# Nanobody recognition of ribosomal protein uL30

The target was the bacterial large ribosomal subunit protein uL30.

Target sequence: MAGKLKITQVRSVIGRQKKQKLTIQALGIRRLHHTVVHNDTPQIRGMINKVRHLVEVEEINKGEIKKEK

Starting nanobody, numbered sequentially along the chain: EVQLVESGGGVVQPGGSLRLSCAASGFTFGKYIMYWYRQAAGIERELIASIILLGFTYYVDSVKGRFTISRDNSENTMYLQMNSLRAEDTGLYYCASDPVGAGSVDEVRTYWGQGTLVTVSS

Predicted structure:
């Protein structure tokens, strides 16, 4: 089904542009070295692009969701 | 328990406008990504717009400039303002949500509403 993205902040937001700080906050990353997971969507990818120099991203292609019965 | 309830669907003439609402309960609204999807008969459900906290938005090209997604955190409600409606916008419109900042793959679960029907016809 839809893939997932693991996003880790690896560089500080201190001294960065306000838009970059707000993007990190909107992704739900709470501190340097915090890792979050999101569905792979155009919105999330667009946000990552704004901060790609501050984060590392791992694509999880086998993030299948088991059917609920 | 997360619940999403859509409303505002109906029949409208081409060129008309509708405003859809998605009332959310069971979660802190700012901790979720909210989506609008639509599904026309015989077609897979497609993402058309989404919004995350701090005003970050996305629109698929076919609705850019005509549809506006917004949210009211005090009422825990998301909206889709649809202007300049066309026959091809006809379909079942779904609200959906994902958690923001989940710590693991297993925590990323999408919640869906029941859908509200929009029909654009003369």
């Amino acid at each position: 089904m839809a893939g997932k993205l693991k996003i880790t902040q690896v560089r500080s937001v201190i001294g960065r542009q306000k838009k970059q700080k707000l993007t990190i906050q909107a992704l739900g990353i709470r501190r340097l070295h915090h890792t979050v997971v999101h569905n792979d969507t155009p919105q999330i990818r667009g946000m990552i692009n704004k901060v790609r120099h501050l984060v590392e991203v791992e694509e999880i292609n086998k993030g299948e969701i088991k059917k609920e019965k | 328990e997360v619940q999403l309830v859509e409303s505002g669907g109906g029949v409208v003439q081409p060129g008309g406008s509708l405003r859809l609402s998605c009332a959310a309960s069971g979660f802190t609204f700012g901790k979720y990504i909210m989506y609008w999807y639509r599904q026309a008969a015989g077609i897979e459900r497609e993402l058309i717009a989404s919004i995350i906290l701090l005003g970050f938005t996305y629109y698929v090209d076919s609705v850019k400039g005509r549809f506006t997604i917004s949210r009211d955190n005090s009422e825990n409600t998301m909206y889709l303002q649809m202007n300049s409606l066309r026959a091809e916008d006809t379909g079942l419109y779904y609200c959906a949500s994902d958690p923001v900042g989940a710590g693991s793959v297993d925590e990323v679960r999408t919640y869906w509403g029941q859908g509200t029907l929009v029909t654009v016809s003369s």

Nothing was measured; all structures and effects on binding were computed predictions.

## Step 1: p.Val100Phe

Following p.Val100Phe, the target was predicted to be bound far worse than by the starting design. In CDR3, Val100 had only grazed target Ala26, Leu27, Gly28 and His38. With phenylalanine, the complex could not be modelled reliably, perhaps because the ring lacked room.

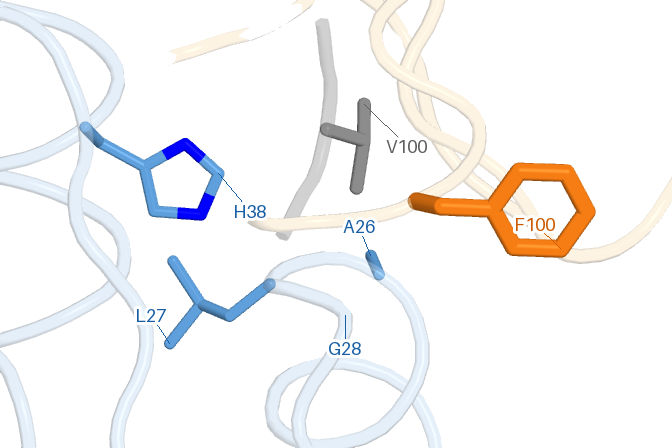
The p.Val100Phe site, with the old side chain gray, the new one orange, and target Ala26, Leu27, Gly28 and His38 blue. Only one of the repeated predictions is pictured each time, with dashes for its possible hydrogen bonds; the text goes by what most predictions agree on, which may be fewer bonds.

## Step 2: p.Ser50Gln, p.Tyr58Val and p.Asp98Tyr

The variant combining p.Ser50Gln, p.Tyr58Val and p.Asp98Tyr behaved in the model as a severely compromised binder. Ser50 and the Tyr58 backbone had hydrogen-bonded to target Gln43, and Asp98 to target Asn39. No dependable binding geometry emerged, and no single mutation could be blamed.

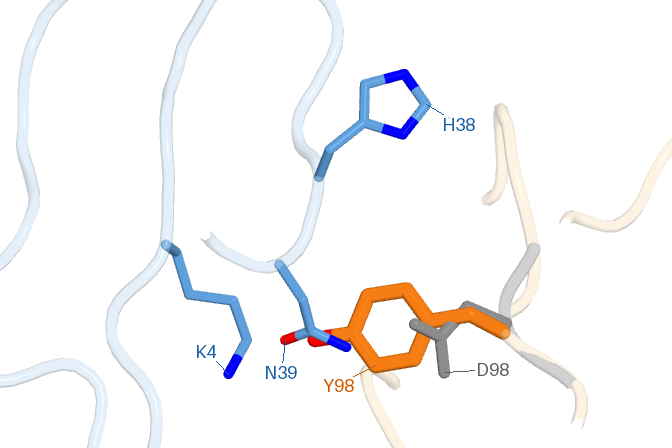
The p.Asp98Tyr site, overlaid on the earlier design's pose, with target Lys4, His38 and Asn39.

## Step 3: p.Gly103Glu

For p.Gly103Glu, the computed result was a gain in binding over the parent sequence. Gly103 in CDR3 had merely brushed target Thr35 and Val37. Glutamate formed a salt bridge with target Arg30 and a hydrogen bond to target His34, so the gain probably came from reaching polar partners inaccessible to glycine. This variant became the parent sequence.

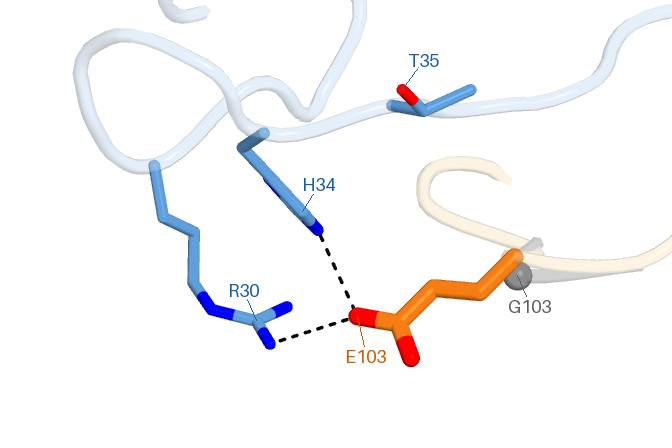
The p.Gly103Glu site with target Arg30, His34 and Thr35.

## Step 4: p.Val100Tyr

The predicted effect of p.Val100Tyr on binding, judged against the parent sequence, was a reduction. Valine now rested against target His38, whereas tyrosine lay against target Gly28. A second aromatic residue thus seemed to fit less well than the compact valine, which stayed.

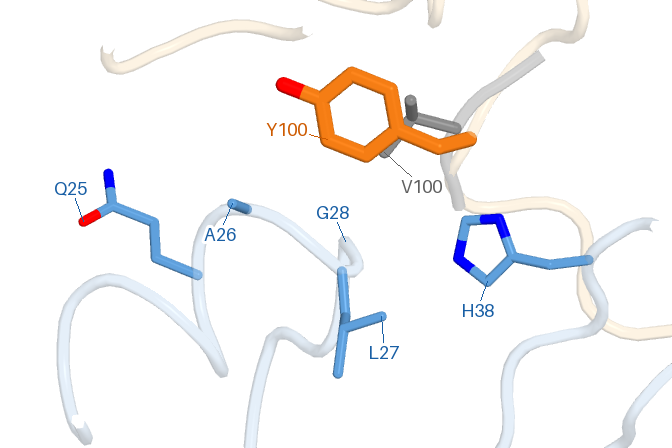
The p.Val100Tyr site with target Gln25 to Gly28 and His38.

## Step 5: p.Leu54Phe and p.Asp98Ser

With p.Leu54Phe and p.Asp98Ser, the nanobody was predicted to bind more tightly. In CDR2, Phe54 covered the same helical target residues as leucine: Leu22, Gln25 and Ala26. Ser98 gave up the aspartate's hydrogen bond to target Asn39. A broader packing surface or the removal of a charge costly to desolvate might have helped, but neither was isolated. Both mutations were kept.

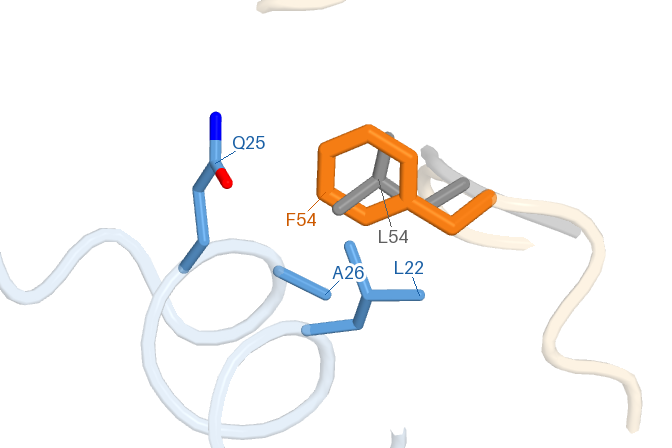
The p.Leu54Phe site with target Leu22, Gln25 and Ala26.

## Step 6: p.Tyr58Leu and p.Ser104Thr

Following p.Tyr58Leu and p.Ser104Thr, the target was expected to be bound less well. Leu58 still met target Pro42 and Gln43, but binder Ile52 lost its contact with that glutamine. Position 104 remained marginal to target Val37. The tyrosine ring may have supported neighbouring CDR2 packing, though the mutations were not separated. Neither was retained.

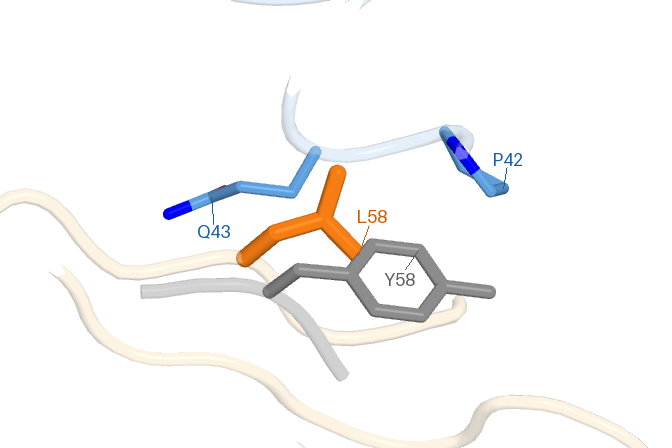
The p.Tyr58Leu site with target Pro42 and Gln43.

## Step 7: p.Lys31Arg, p.Tyr32His and p.Thr110Asp

The variant carrying p.Lys31Arg, p.Tyr32His and p.Thr110Asp was modelled as an improved binder. CDR1 positions 31 and 32 had no persistent target contact before or after, and Asp110 preserved threonine's hydrogen bond to target Asn39. The contacts did not explain the gain. All three mutations entered the parent sequence.

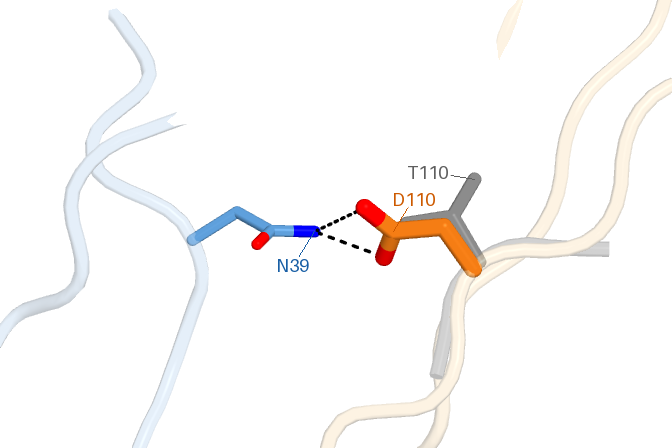
The p.Thr110Asp site with target Asn39.

## Step 8: p.Ile52Tyr and p.Leu53Met

For p.Ile52Tyr with p.Leu53Met, the computed result was a large loss of binding. Ile52 had packed against target Gln43 and Met47; tyrosine kept the methionine but left the glutamine, hydrogen-bonding to the backbone of target Ala26. Met53, like leucine, touched that alanine. Binder Phe56 exchanged target Leu22 for Lys50, suggesting a CDR2 rearrangement that new hydrogen bonding could not repay. The pair was discarded.

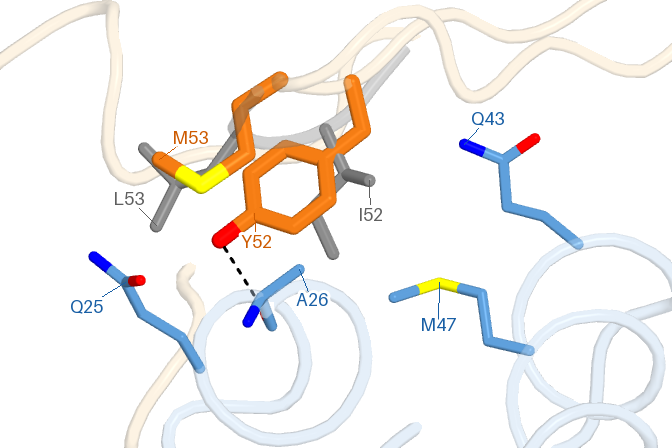
The p.Ile52Tyr and p.Leu53Met sites with target Gln25, Ala26, Gln43 and Met47.

## Step 9: p.Asp110Gln

The effect of p.Asp110Gln was a reduction in predicted binding. Glutamine hydrogen-bonded to target Asn39, as aspartate and threonine had, so the contacts offered no clear cause. Its longer, more flexible side chain may have cost more to immobilize. Asp110 stayed.

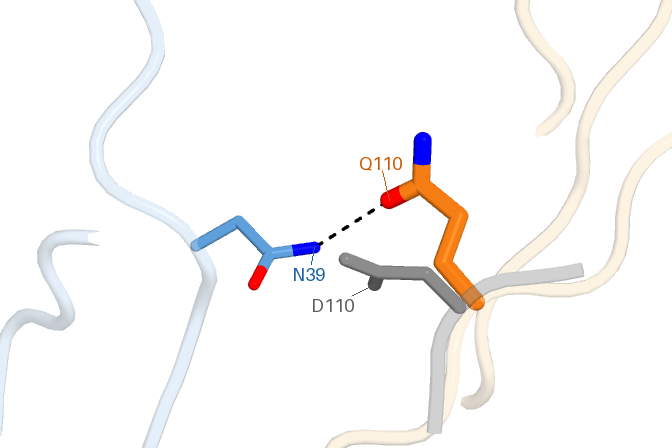
The p.Asp110Gln site with target Asn39.

## Step 10: p.Val100Ala, p.Gly101Phe and p.Ser104Gly

With p.Val100Ala, p.Gly101Phe and p.Ser104Gly, the nanobody was predicted to bind much more loosely. Ala100 lost valine's packing against target His38, Phe101 settled against target Gly28, and position 104 still only skimmed target Val37. Redistributing bulk and flexibility probably disturbed the fit of CDR3, and the parent sequence stood.

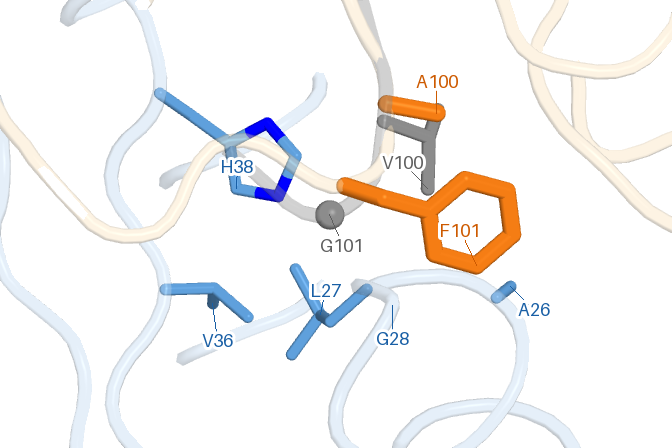
The p.Val100Ala and p.Gly101Phe sites with target Leu27, Gly28, Val36 and His38.

## Step 11: p.Ser50Phe

Following p.Ser50Phe, the target was expected to be bound far worse. Phenylalanine lacked the hydroxyl suited to serine's hydrogen bond with target Gln43, and the variant could not be placed reliably. Glutamine here had accompanied a similar result in step 2, suggesting that size mattered as well as polarity. Ser50 remained.

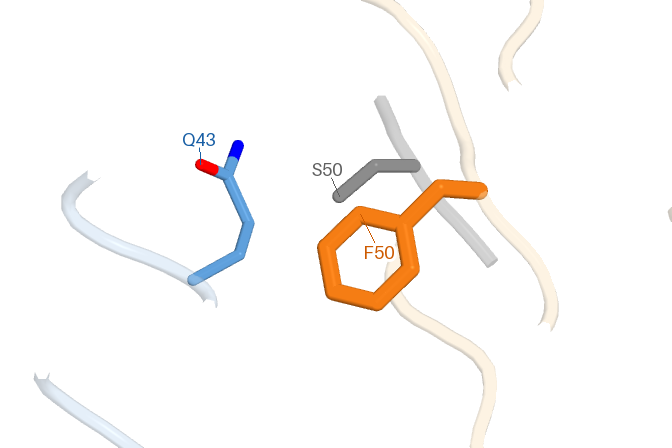
The p.Ser50Phe site with target Gln43.

## Step 12: p.Ile33Leu, p.Tyr58Lys and p.Val108Ile

The variant with p.Ile33Leu, p.Tyr58Lys and p.Val108Ile behaved computationally as a much poorer binder. Leu33 added target Gln43 to its contacts, Ile108 added target His38, and Lys58 still lay against target Pro42 and Gln43. As in step 6, replacing Tyr58 coincided with binder Ile52 losing target Gln43. The added contacts apparently did not make a better fit, and all three mutations were dropped.

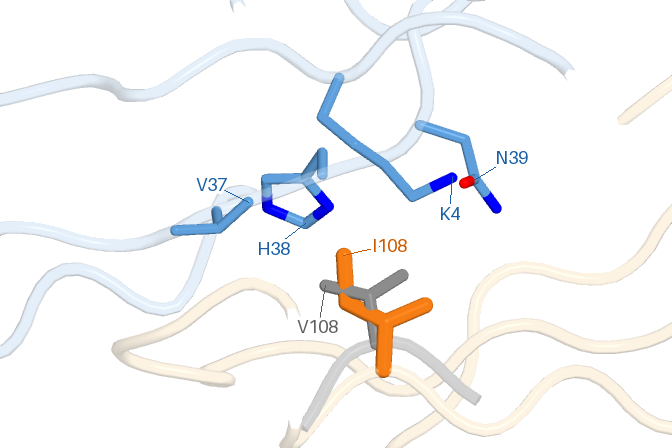
The p.Val108Ile site with target Lys4, Val37, His38 and Asn39.

## Step 13: p.Phe56Leu and p.Gly101Ala

For p.Phe56Leu with p.Gly101Ala, the result was a large predicted loss. Phe56 had spanned target Leu22, Thr23 and Ala26 while its backbone hydrogen-bonded to target Gln43; leucine retained only glancing contacts. Ala101 scarcely reached target Gly28. Lost aromatic packing was a plausible cause, although replacing glycine could also have strained CDR3. Neither mutation was kept.

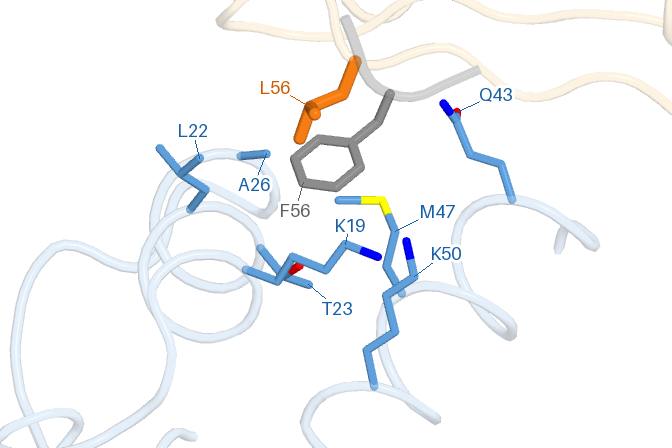
The p.Phe56Leu site with target Leu22, Thr23, Ala26, Gln43 and Met47.

## Step 14: p.Gly30Ser

The computed effect of p.Gly30Ser on binding was an improvement. Neither residue contacted the target consistently, leaving the gain unexplained by contacts; serine may have restrained CDR1. The mutation joined the parent sequence.

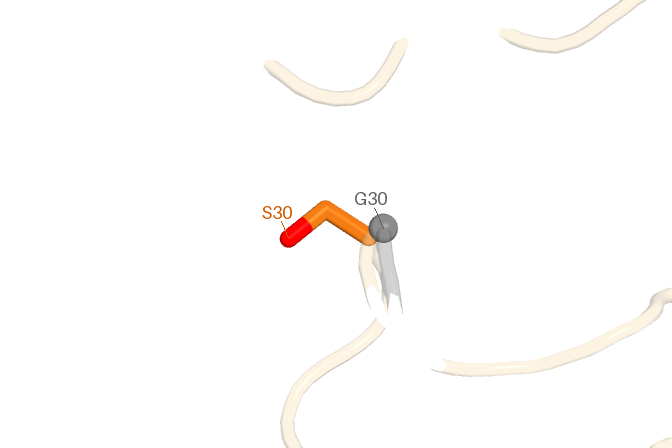
The p.Gly30Ser site, with no target residue near enough to draw.

## Step 15: p.Phe54Leu and p.Asp110Thr

With p.Phe54Leu and p.Asp110Thr, the nanobody was predicted to bind about as well as the parent sequence. Leu54 covered the same helical patch, and Thr110 kept the hydrogen bond to target Asn39 while losing contact with target Met1. Unless these reversions offset each other, the gains in steps 5 and 7 may have owed more to the accompanying mutations. The parent sequence was unchanged.

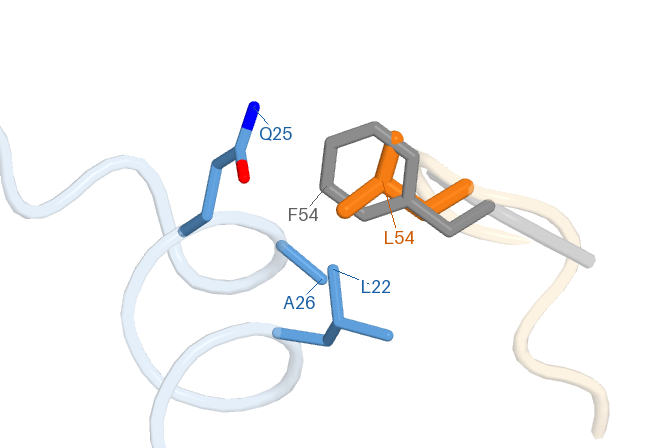
The p.Phe54Leu site with target Leu22, Gln25 and Ala26.

## Step 16: p.Val100Phe

Following p.Val100Phe in the current parent sequence, predicted binding was far worse. This time the ring could be placed, against target Ala26, Leu27 and Gly28. However, packing against target His38 disappeared and binder Leu53 lost target Ala26, suggesting that the ring displaced its neighbour. Valine was retained.

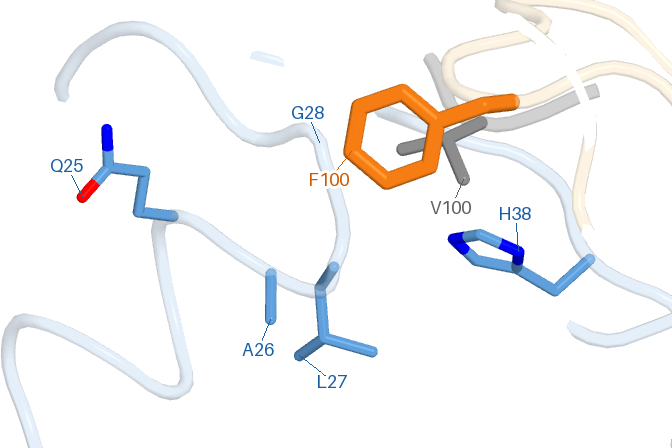
The p.Val100Phe site with target Gln25 to Gly28 and His38.

## Step 17: p.Tyr35Val and p.Ala102Tyr

The variant pairing p.Tyr35Val with p.Ala102Tyr was modelled as a severely weakened binder. Val35 lost tyrosine's contact with target Met1, while Tyr102 preserved the main-chain hydrogen bond with target Val37. Binder Ile52 lost target Gln43, and binder Arg31 approached the similarly charged target Arg30. Lost packing and repulsion could both have contributed. The pair was rejected.

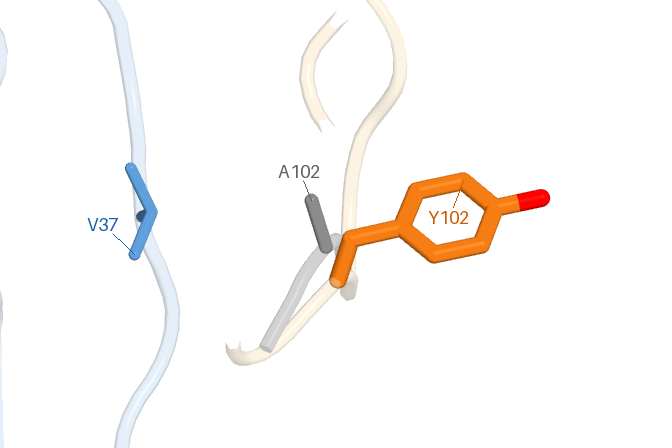
The p.Ala102Tyr site with target Val37.

## Step 18: p.Tyr35Trp

For p.Tyr35Trp, the computed result was a large loss of binding. Tryptophan met target Thr41 instead of Met1. Binder Ile52 lost its packing and Phe56 its backbone hydrogen bond, both with target Gln43, and binder Val100 parted from target His38. The larger ring seemed to unsettle both CDR2 and CDR3, and Tyr35 stayed.

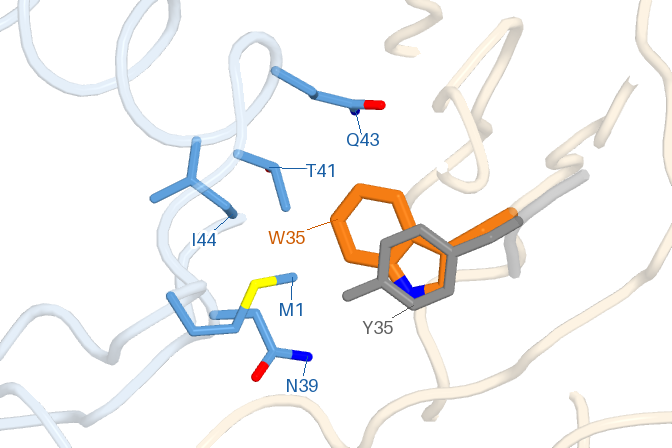
The p.Tyr35Trp site with target Met1, Asn39, Thr41, Gln43 and Ile44.

## The resulting design

The best design arose in step 14 and was predicted to bind far better than the start, with a confidently modelled interface. It carried p.Gly30Ser, p.Lys31Arg, p.Tyr32His, p.Leu54Phe, p.Asp98Ser, p.Gly103Glu and p.Thr110Asp.

Final sequence: EVQLVESGGGVVQPGGSLRLSCAASGFTFSRHIMYWYRQAAGIERELIASIILFGFTYYVDSVKGRFTISRDNSENTMYLQMNSLRAEDTGLYYCASSPVGAESVDEVRDYWGQGTLVTVSS

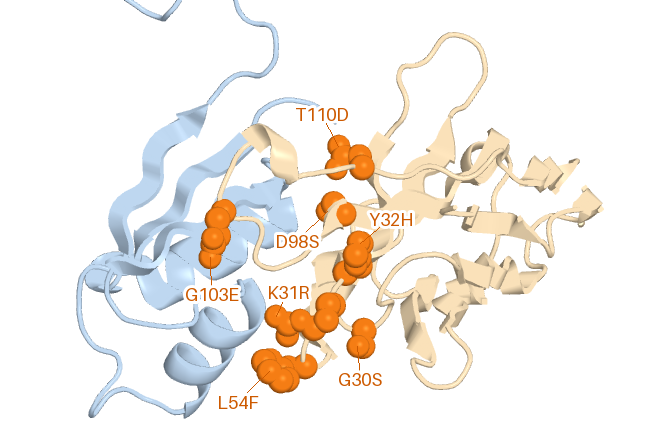
The final complex, with the target pale blue, the binder pale orange and the mutated side chains as orange spheres.

## What uL30 wants from a binder

Against the target's helices, the predictions favoured a largely hydrophobic CDR2: Ile52, Leu53, leucine or phenylalanine at 54, and aromatic Phe56 and Tyr58, with small, polar Ser50 engaging target Gln43.

Along the target's strands, they favoured compact Val100 against target His38, a backbone hydrogen bond from position 102 to target Val37, acidic Glu103 beside target Arg30 and His34, and a short polar residue at 110 for target Asn39. Away from the interface, they preferred serine to glycine at binder position 30.

They disfavoured aromatic residues at binder positions 50 and 100, tryptophan at 35 and glutamine at 110. Replacing Ile52, Phe56, Tyr58 or Gly101 also looked risky, although these were changed only in combinations. New contacts generally brought no predicted benefit when neighbouring packing was lost.